An exposed protein surface that pairs leucine-bearing helices with β-strands poses a double problem: a binder must cover greasy side chains while satisfying the polar groups it takes out of water. The target here, a BolA/IbaG family iron-sulfur metabolism protein, presented such a surface. All structures, and every verdict on whether a mutation strengthened, weakened or preserved binding, were computed rather than measured.

Target sequence: MARQARVISDSRRPSSNPHDPEDLPQMTDNEIIELIQAELPDARVRPDGEGCNFRIAVTSSAFVGKSLLQQHQILNRILKPSLDSGELHAVTYDTRTPDS

Starting minibinder, 73 residues: GFEFRVERERDRRGRTVYRFRVRLRGRFLLNMAVPAERVRREFALLRRWLSGLISRRELRRMTRRFERVMAAN

The binder initially met the target mainly through strand 3 and helix 1, which gathered around target L68, L69 and H72. Each variant was compared with the reference, the best design up to that point, and its mutations were carried forward only if it ranked better.

V34→L + P35→V ranked far worse than the starting design. Both original residues, on strand 3, only grazed target L68, yet the variant could not be placed reliably on the target. Such light contacts do not explain the loss.

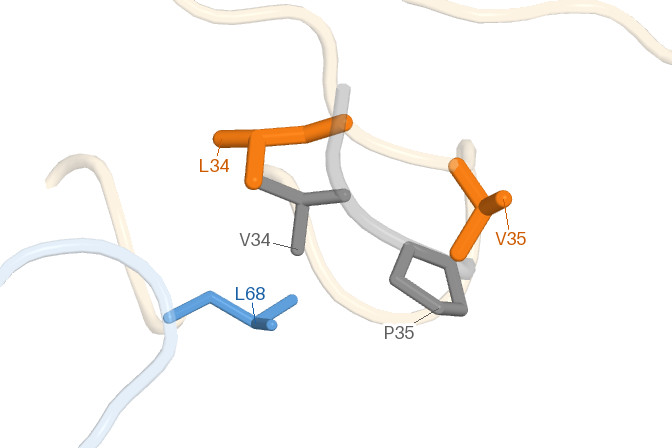
V34→L + P35→V near target L68, with old side chains in gray, new ones in orange and target residues in blue. Each close-up shows one of several predicted models, with close polar atoms joined by dashes; the text goes by what most predictions agree on, which may be fewer bonds.

L30→I was predicted to impair binding. Leucine on strand 3 had rested against target L69 and H72, whereas isoleucine only brushed L69 and N76, and the binder shifted. Branching closer to the backbone probably suited this spot less well.

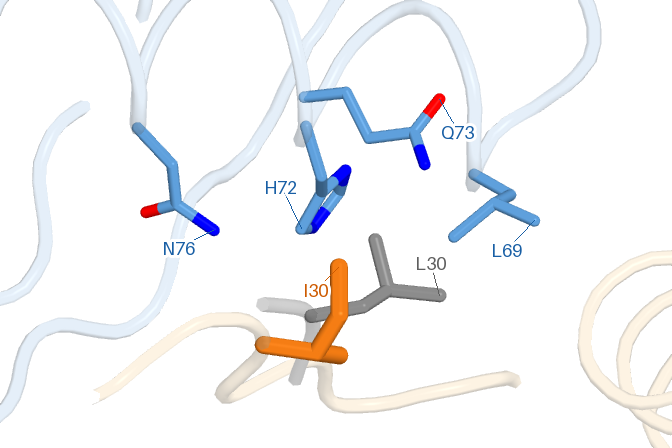
L30→I beside target L69, H72, Q73 and N76.

L30→Y underperformed badly in silico. Leucine's contacts with target L69 and H72 gave way to an uncertain binding mode, suggesting that this reference could not accommodate the larger ring.

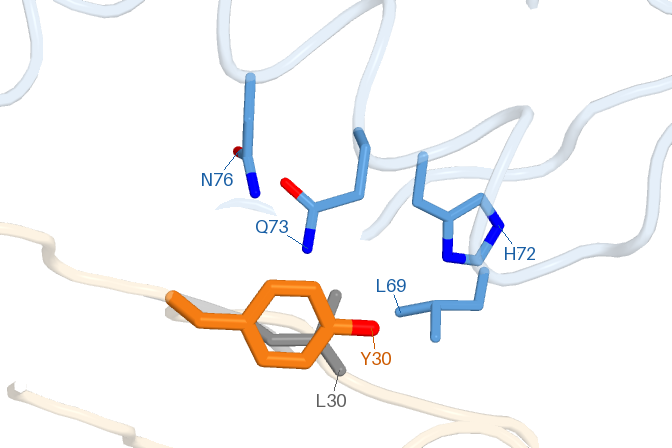
L30→Y beside target L69, H72, Q73 and N76.

F28→V + A33→S, both on strand 3, ranked worse. F28 had leaned on target L83 and A33 had skimmed target L68, but the variant found no dependable placement. Either mutation could have been responsible.

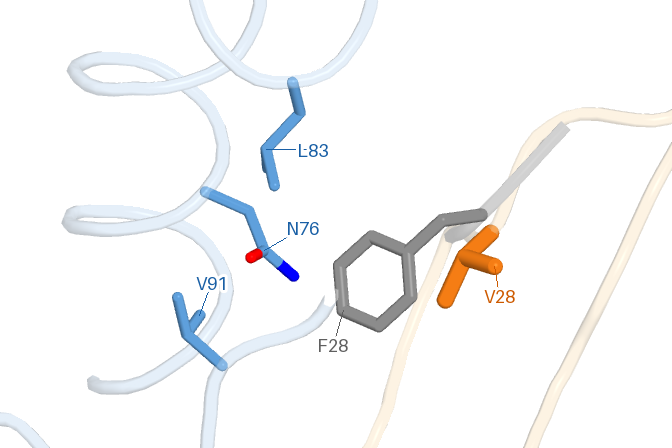
F28→V overlaid on the reference pose, with target N76, L83 and V91.

L46→R was predicted to be very harmful. The leucine on helix 1 had covered part of target L69, and no convincing complex formed with arginine. A charged group is costly to bury against hydrocarbon, which may have been the reason.

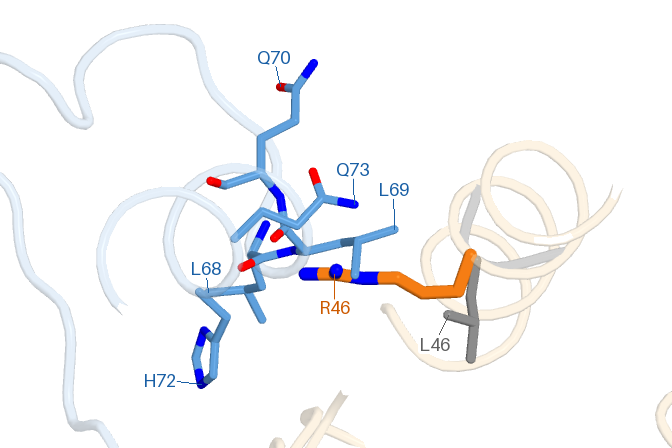
L46→R overlaid on the reference pose, with target L69 and its neighbours.

R21→I + F28→Q outperformed the starting design in silico and became the reference. On strand 3, position 28 traded hydrophobic contact with target L83 for a hydrogen bond to the backbone of target V91. Binder V34 also settled against target L68, while binder W49 lost target Q73. A glutamine amide is a natural partner for exposed strand backbone, but the strand 2 mutation at position 21 may have contributed too, despite making no lasting target contact.

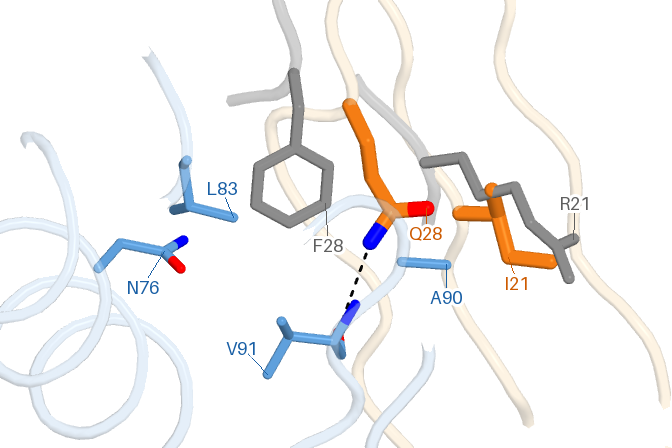
R21→I + F28→Q with target N76, L83, A90 and V91.

M32→Y ranked far worse than this new reference. Tyrosine on strand 3 met target L68, L69 and H72 just as methionine had, so the contacts leave the result unexplained. Perhaps a flexible chain fitted among them more easily than a rigid ring.

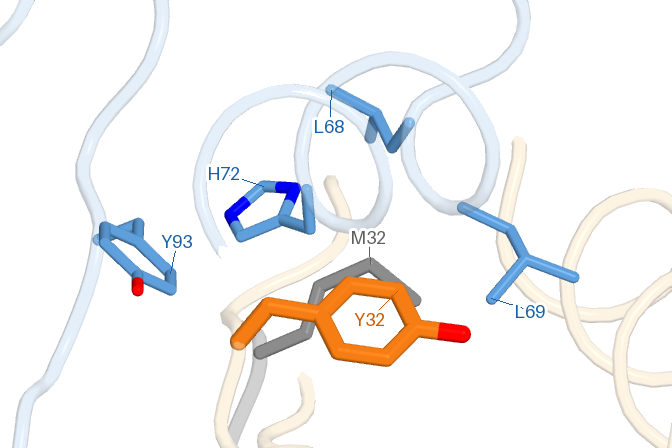
M32→Y among target L68, L69, H72 and Y93.

A33→I + V34→T + L45→M was predicted to impair binding severely. V34 had lain against target L68, which A33 grazed, and L45 on helix 1 had brushed target S67 and L69. The variant's placement was unresolved. Putting a hydroxyl beside leucine is one possible cost, inseparable here from the other two mutations.

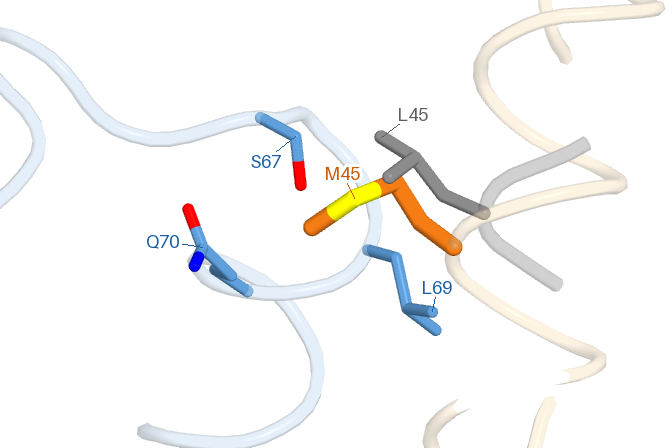
L45→M near target S67, L69 and Q70.

L30→Y, now in a binder carrying I21 and Q28, was predicted to be helpful and was kept. Tyrosine retained the contacts with target L69 and H72 while its neighbours rearranged. The backbone hydrogen bond of binder L29 moved from target N76 to H72, binder M32 exchanged target L69 for T95, and binder R27 no longer sat near the like charge of target K80. The same mutation had ranked far worse in the starting design, so the intervening pair apparently let strand 3 sit in a way that accepted the ring. A mutation's value can depend on its background.

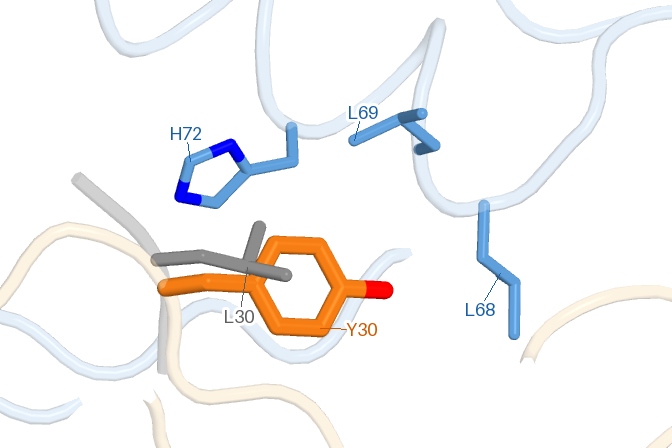
L30→Y beside target L68, L69 and H72.

E3→R + R12→E ranked about the same as the reference and was not kept. Position 3 on strand 1 made no lasting target contact either way, while position 12, in a loop, gained a salt bridge to target R96. Exposed ion pairs often yield little, because water already solvates both charges well.

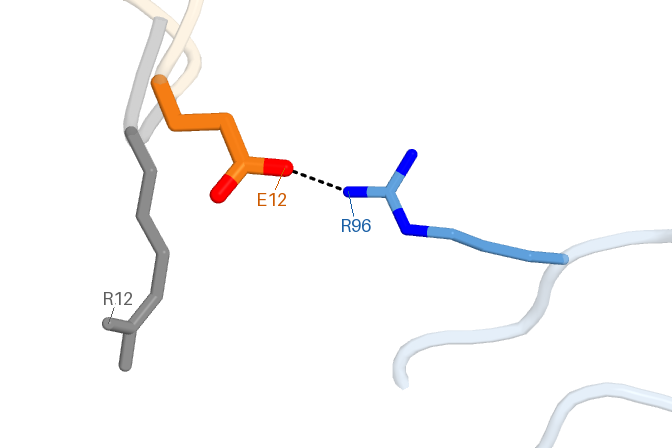
R12→E with target R96.

For R19→K + A33→G + R38→W, the prediction was a large loss of binding. The original contacts were all faint: R19 on strand 2 with target T92 and D94, A33 with target L68, and R38 on helix 1 with target K66, S67 and L68. No reliable complex emerged. Glycine may have loosened the strand, or tryptophan crowded the interface.

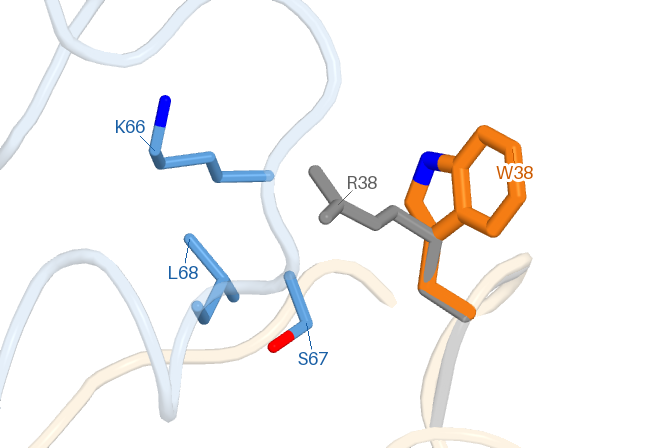
R38→W overlaid on the reference pose, with target K66, S67 and L68.

Y30→L + N31→D ranked far worse. Y30 had pressed against target L69 and H72, and its strand neighbour N31 had both touched and hydrogen-bonded to target T92. The variant had no well-defined position. Besides undoing a favourable mutation, it replaced an amide with a charged group unable to donate a hydrogen bond, a possible second cost.

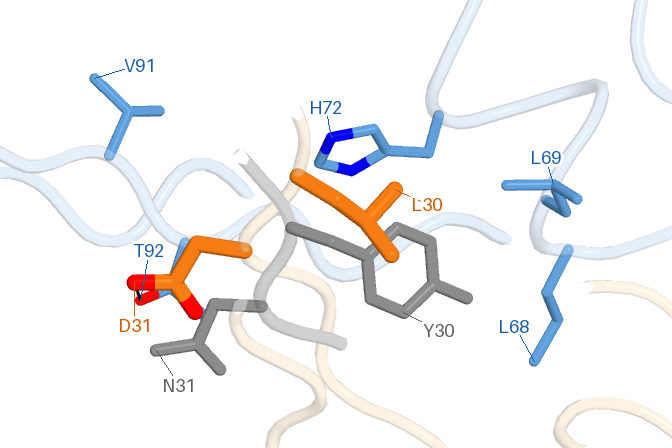
Y30→L + N31→D with target L68, L69, H72, V91 and T92.

L29→H + E42→W was predicted to be strongly harmful. L29 had made a backbone hydrogen bond to target H72. E42 on helix 1 had nestled against target S67 and L68 and hydrogen-bonded to the backbone of L68 and L69. A carboxylate suits the free NH groups at the start of a helix, and tryptophan cannot play that part. This may explain why the variant lacked a credible placement, although histidine could also have contributed.

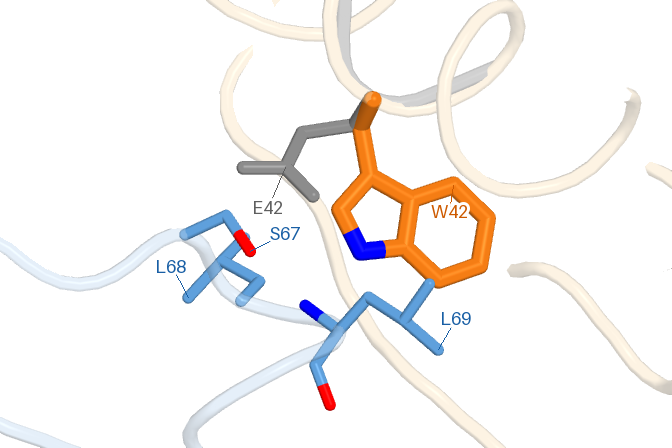
E42→W overlaid on the reference pose, with target S67, L68 and L69.

M32→F + P35→I + E42→D underperformed by a wide margin in silico. It altered M32's fit against target L68, H72 and T95, P35's glancing contact with L68, and E42's bonds to the target backbone all at once. The resulting complex was too uncertain to apportion blame.

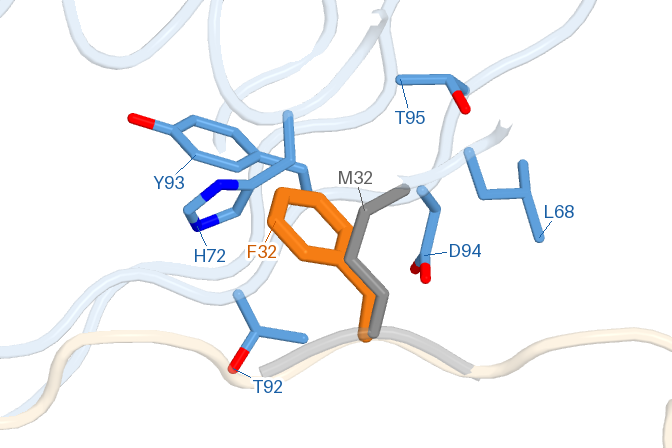
M32→F overlaid on the reference pose, with target L68, H72, Y93 and T95.

Q28→F + L29→A + A33→L ranked much worse, and its binding mode was unclear. Phenylalanine could not reproduce glutamine's hydrogen bond to target V91. However, L29, whose backbone bonded to target H72, and A33, at the fringe of target L68, changed as well, so the cause remained open.

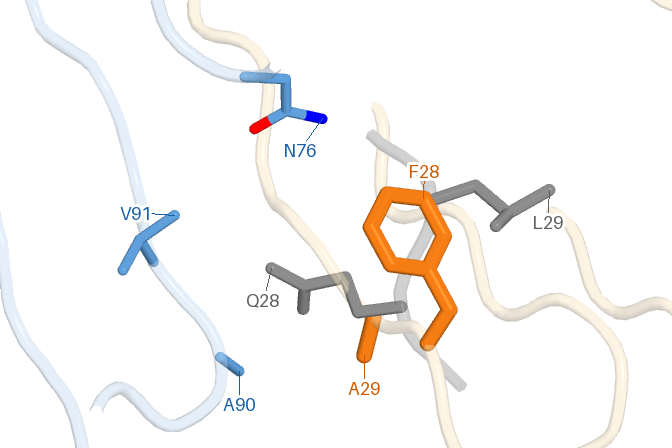
Q28→F + L29→A overlaid on the reference pose, with target N76, A90 and V91.

R12→E alone was predicted to be harmless but no real help, leaving the reference unchanged. The previously unengaged loop position again paired with target R96, so this salt bridge by itself brought no evident gain.

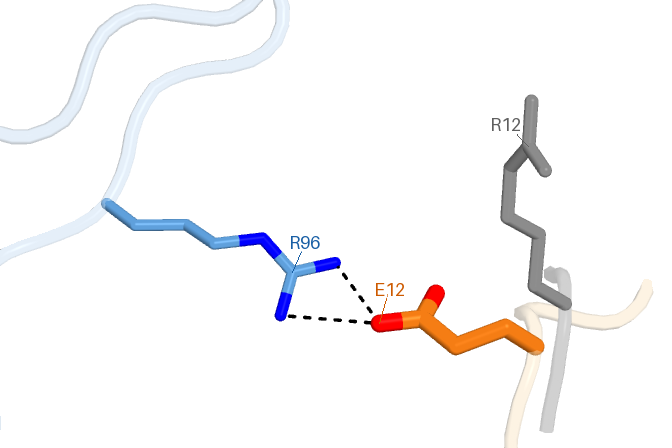
R12→E with target R96.

Y30→L + R38→Q + I54→V was predicted to impair binding. Leucine still lay against target L69 and H72, Q38 grazed target L68, and loop position 54 remained unengaged. Binder M32 and L46 gained contact with target L69, but L29 lost its bond to target H72, N31 its snug fit with target T92, and M32 its contact with target T95. This partly reversed the rearrangement seen with tyrosine, suggesting that the ring helped position the whole strand.

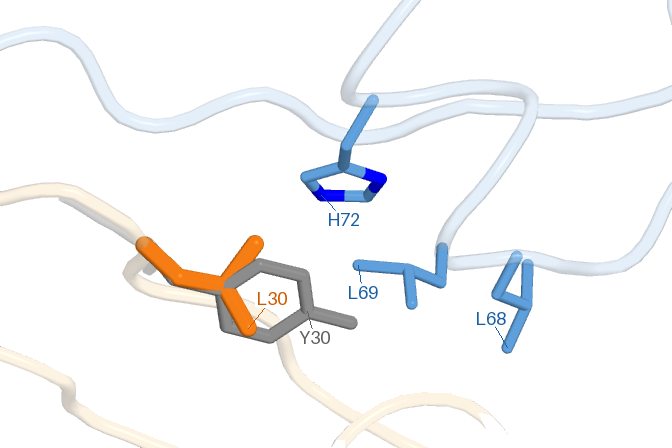
Y30→L beside target L68, L69 and H72.

R12→E + V17→A + R38→Q ranked better, and all three mutations entered the reference. E12 paired with target R96, while position 17 on strand 2 had no lasting target contact before or after. Q38 skimmed only target L68, where arginine had also brushed K66 and S67, and binder W49 regained target Q73. Since E12 alone had been neutral, the gain presumably needed at least one of the other mutations. Removing a positive charge near target K66 is one plausible contribution.

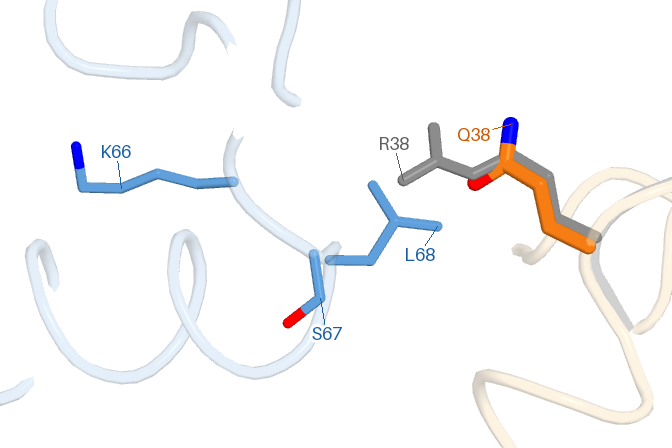
R38→Q near target K66, S67 and L68.

E42→D was predicted to weaken binding sharply. Glutamate had fitted against target S67 and L68 and bonded to the backbone of L68 and L69, whereas with aspartate the binder could not be positioned reliably. Aspartate keeps the charge but is one methylene shorter, so reach appeared to be essential.

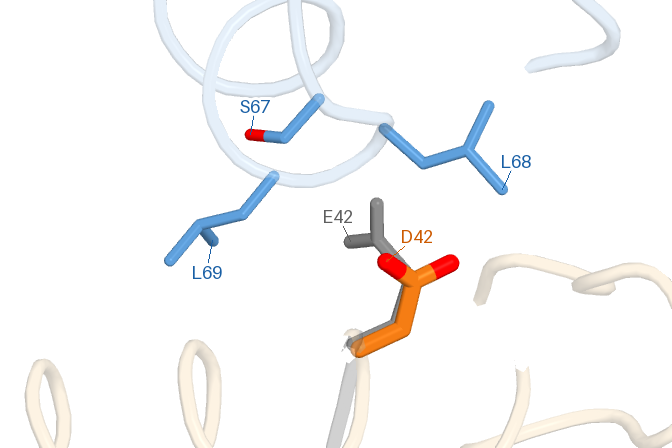
E42→D overlaid on the reference pose, with target S67, L68 and L69.

The best design overall carried R12→E + V17→A + R21→I + F28→Q + L30→Y + R38→Q. It ranked far better than the start, and its interface was predicted with confidence.

Final sequence: GFEFRVERERDERGRTAYRFIVRLRGRQLYNMAVPAEQVRREFALLRRWLSGLISRRELRRMTRRFERVMAAN

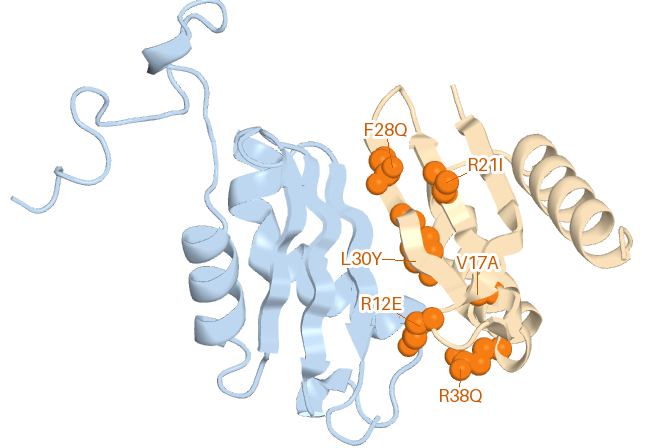
The final complex, with the target in pale blue, the binder in pale orange and side chains that differ from the start as orange spheres.

For this target, the predictions favoured an interface carried by binder strand 3 and helix 1, with hydrophobic cover flanked by well-placed hydrogen bonds. Binder Y30, a flexible M32, V34 and W49 covered the patch around target L68, L69 and H72, though tyrosine helped only once I21 and Q28 were present. Amides at binder positions 28 and 31 engaged target V91 and T92, and the backbone of binder L29 bonded to target H72. Position 42 needed the full length of glutamate, apparently to reach the backbone at the start of the target helix. The salt bridge from binder E12 to target R96 was tolerated but insufficient alone.

The clearest things to avoid in the binder, each predicted from a single mutation, were isoleucine at 30, tyrosine at 32, aspartate at 42 and arginine at 46. Every variant that altered positions 33 to 35 also ranked worse, which argued for leaving them alone, although none of those mutations was tested in isolation.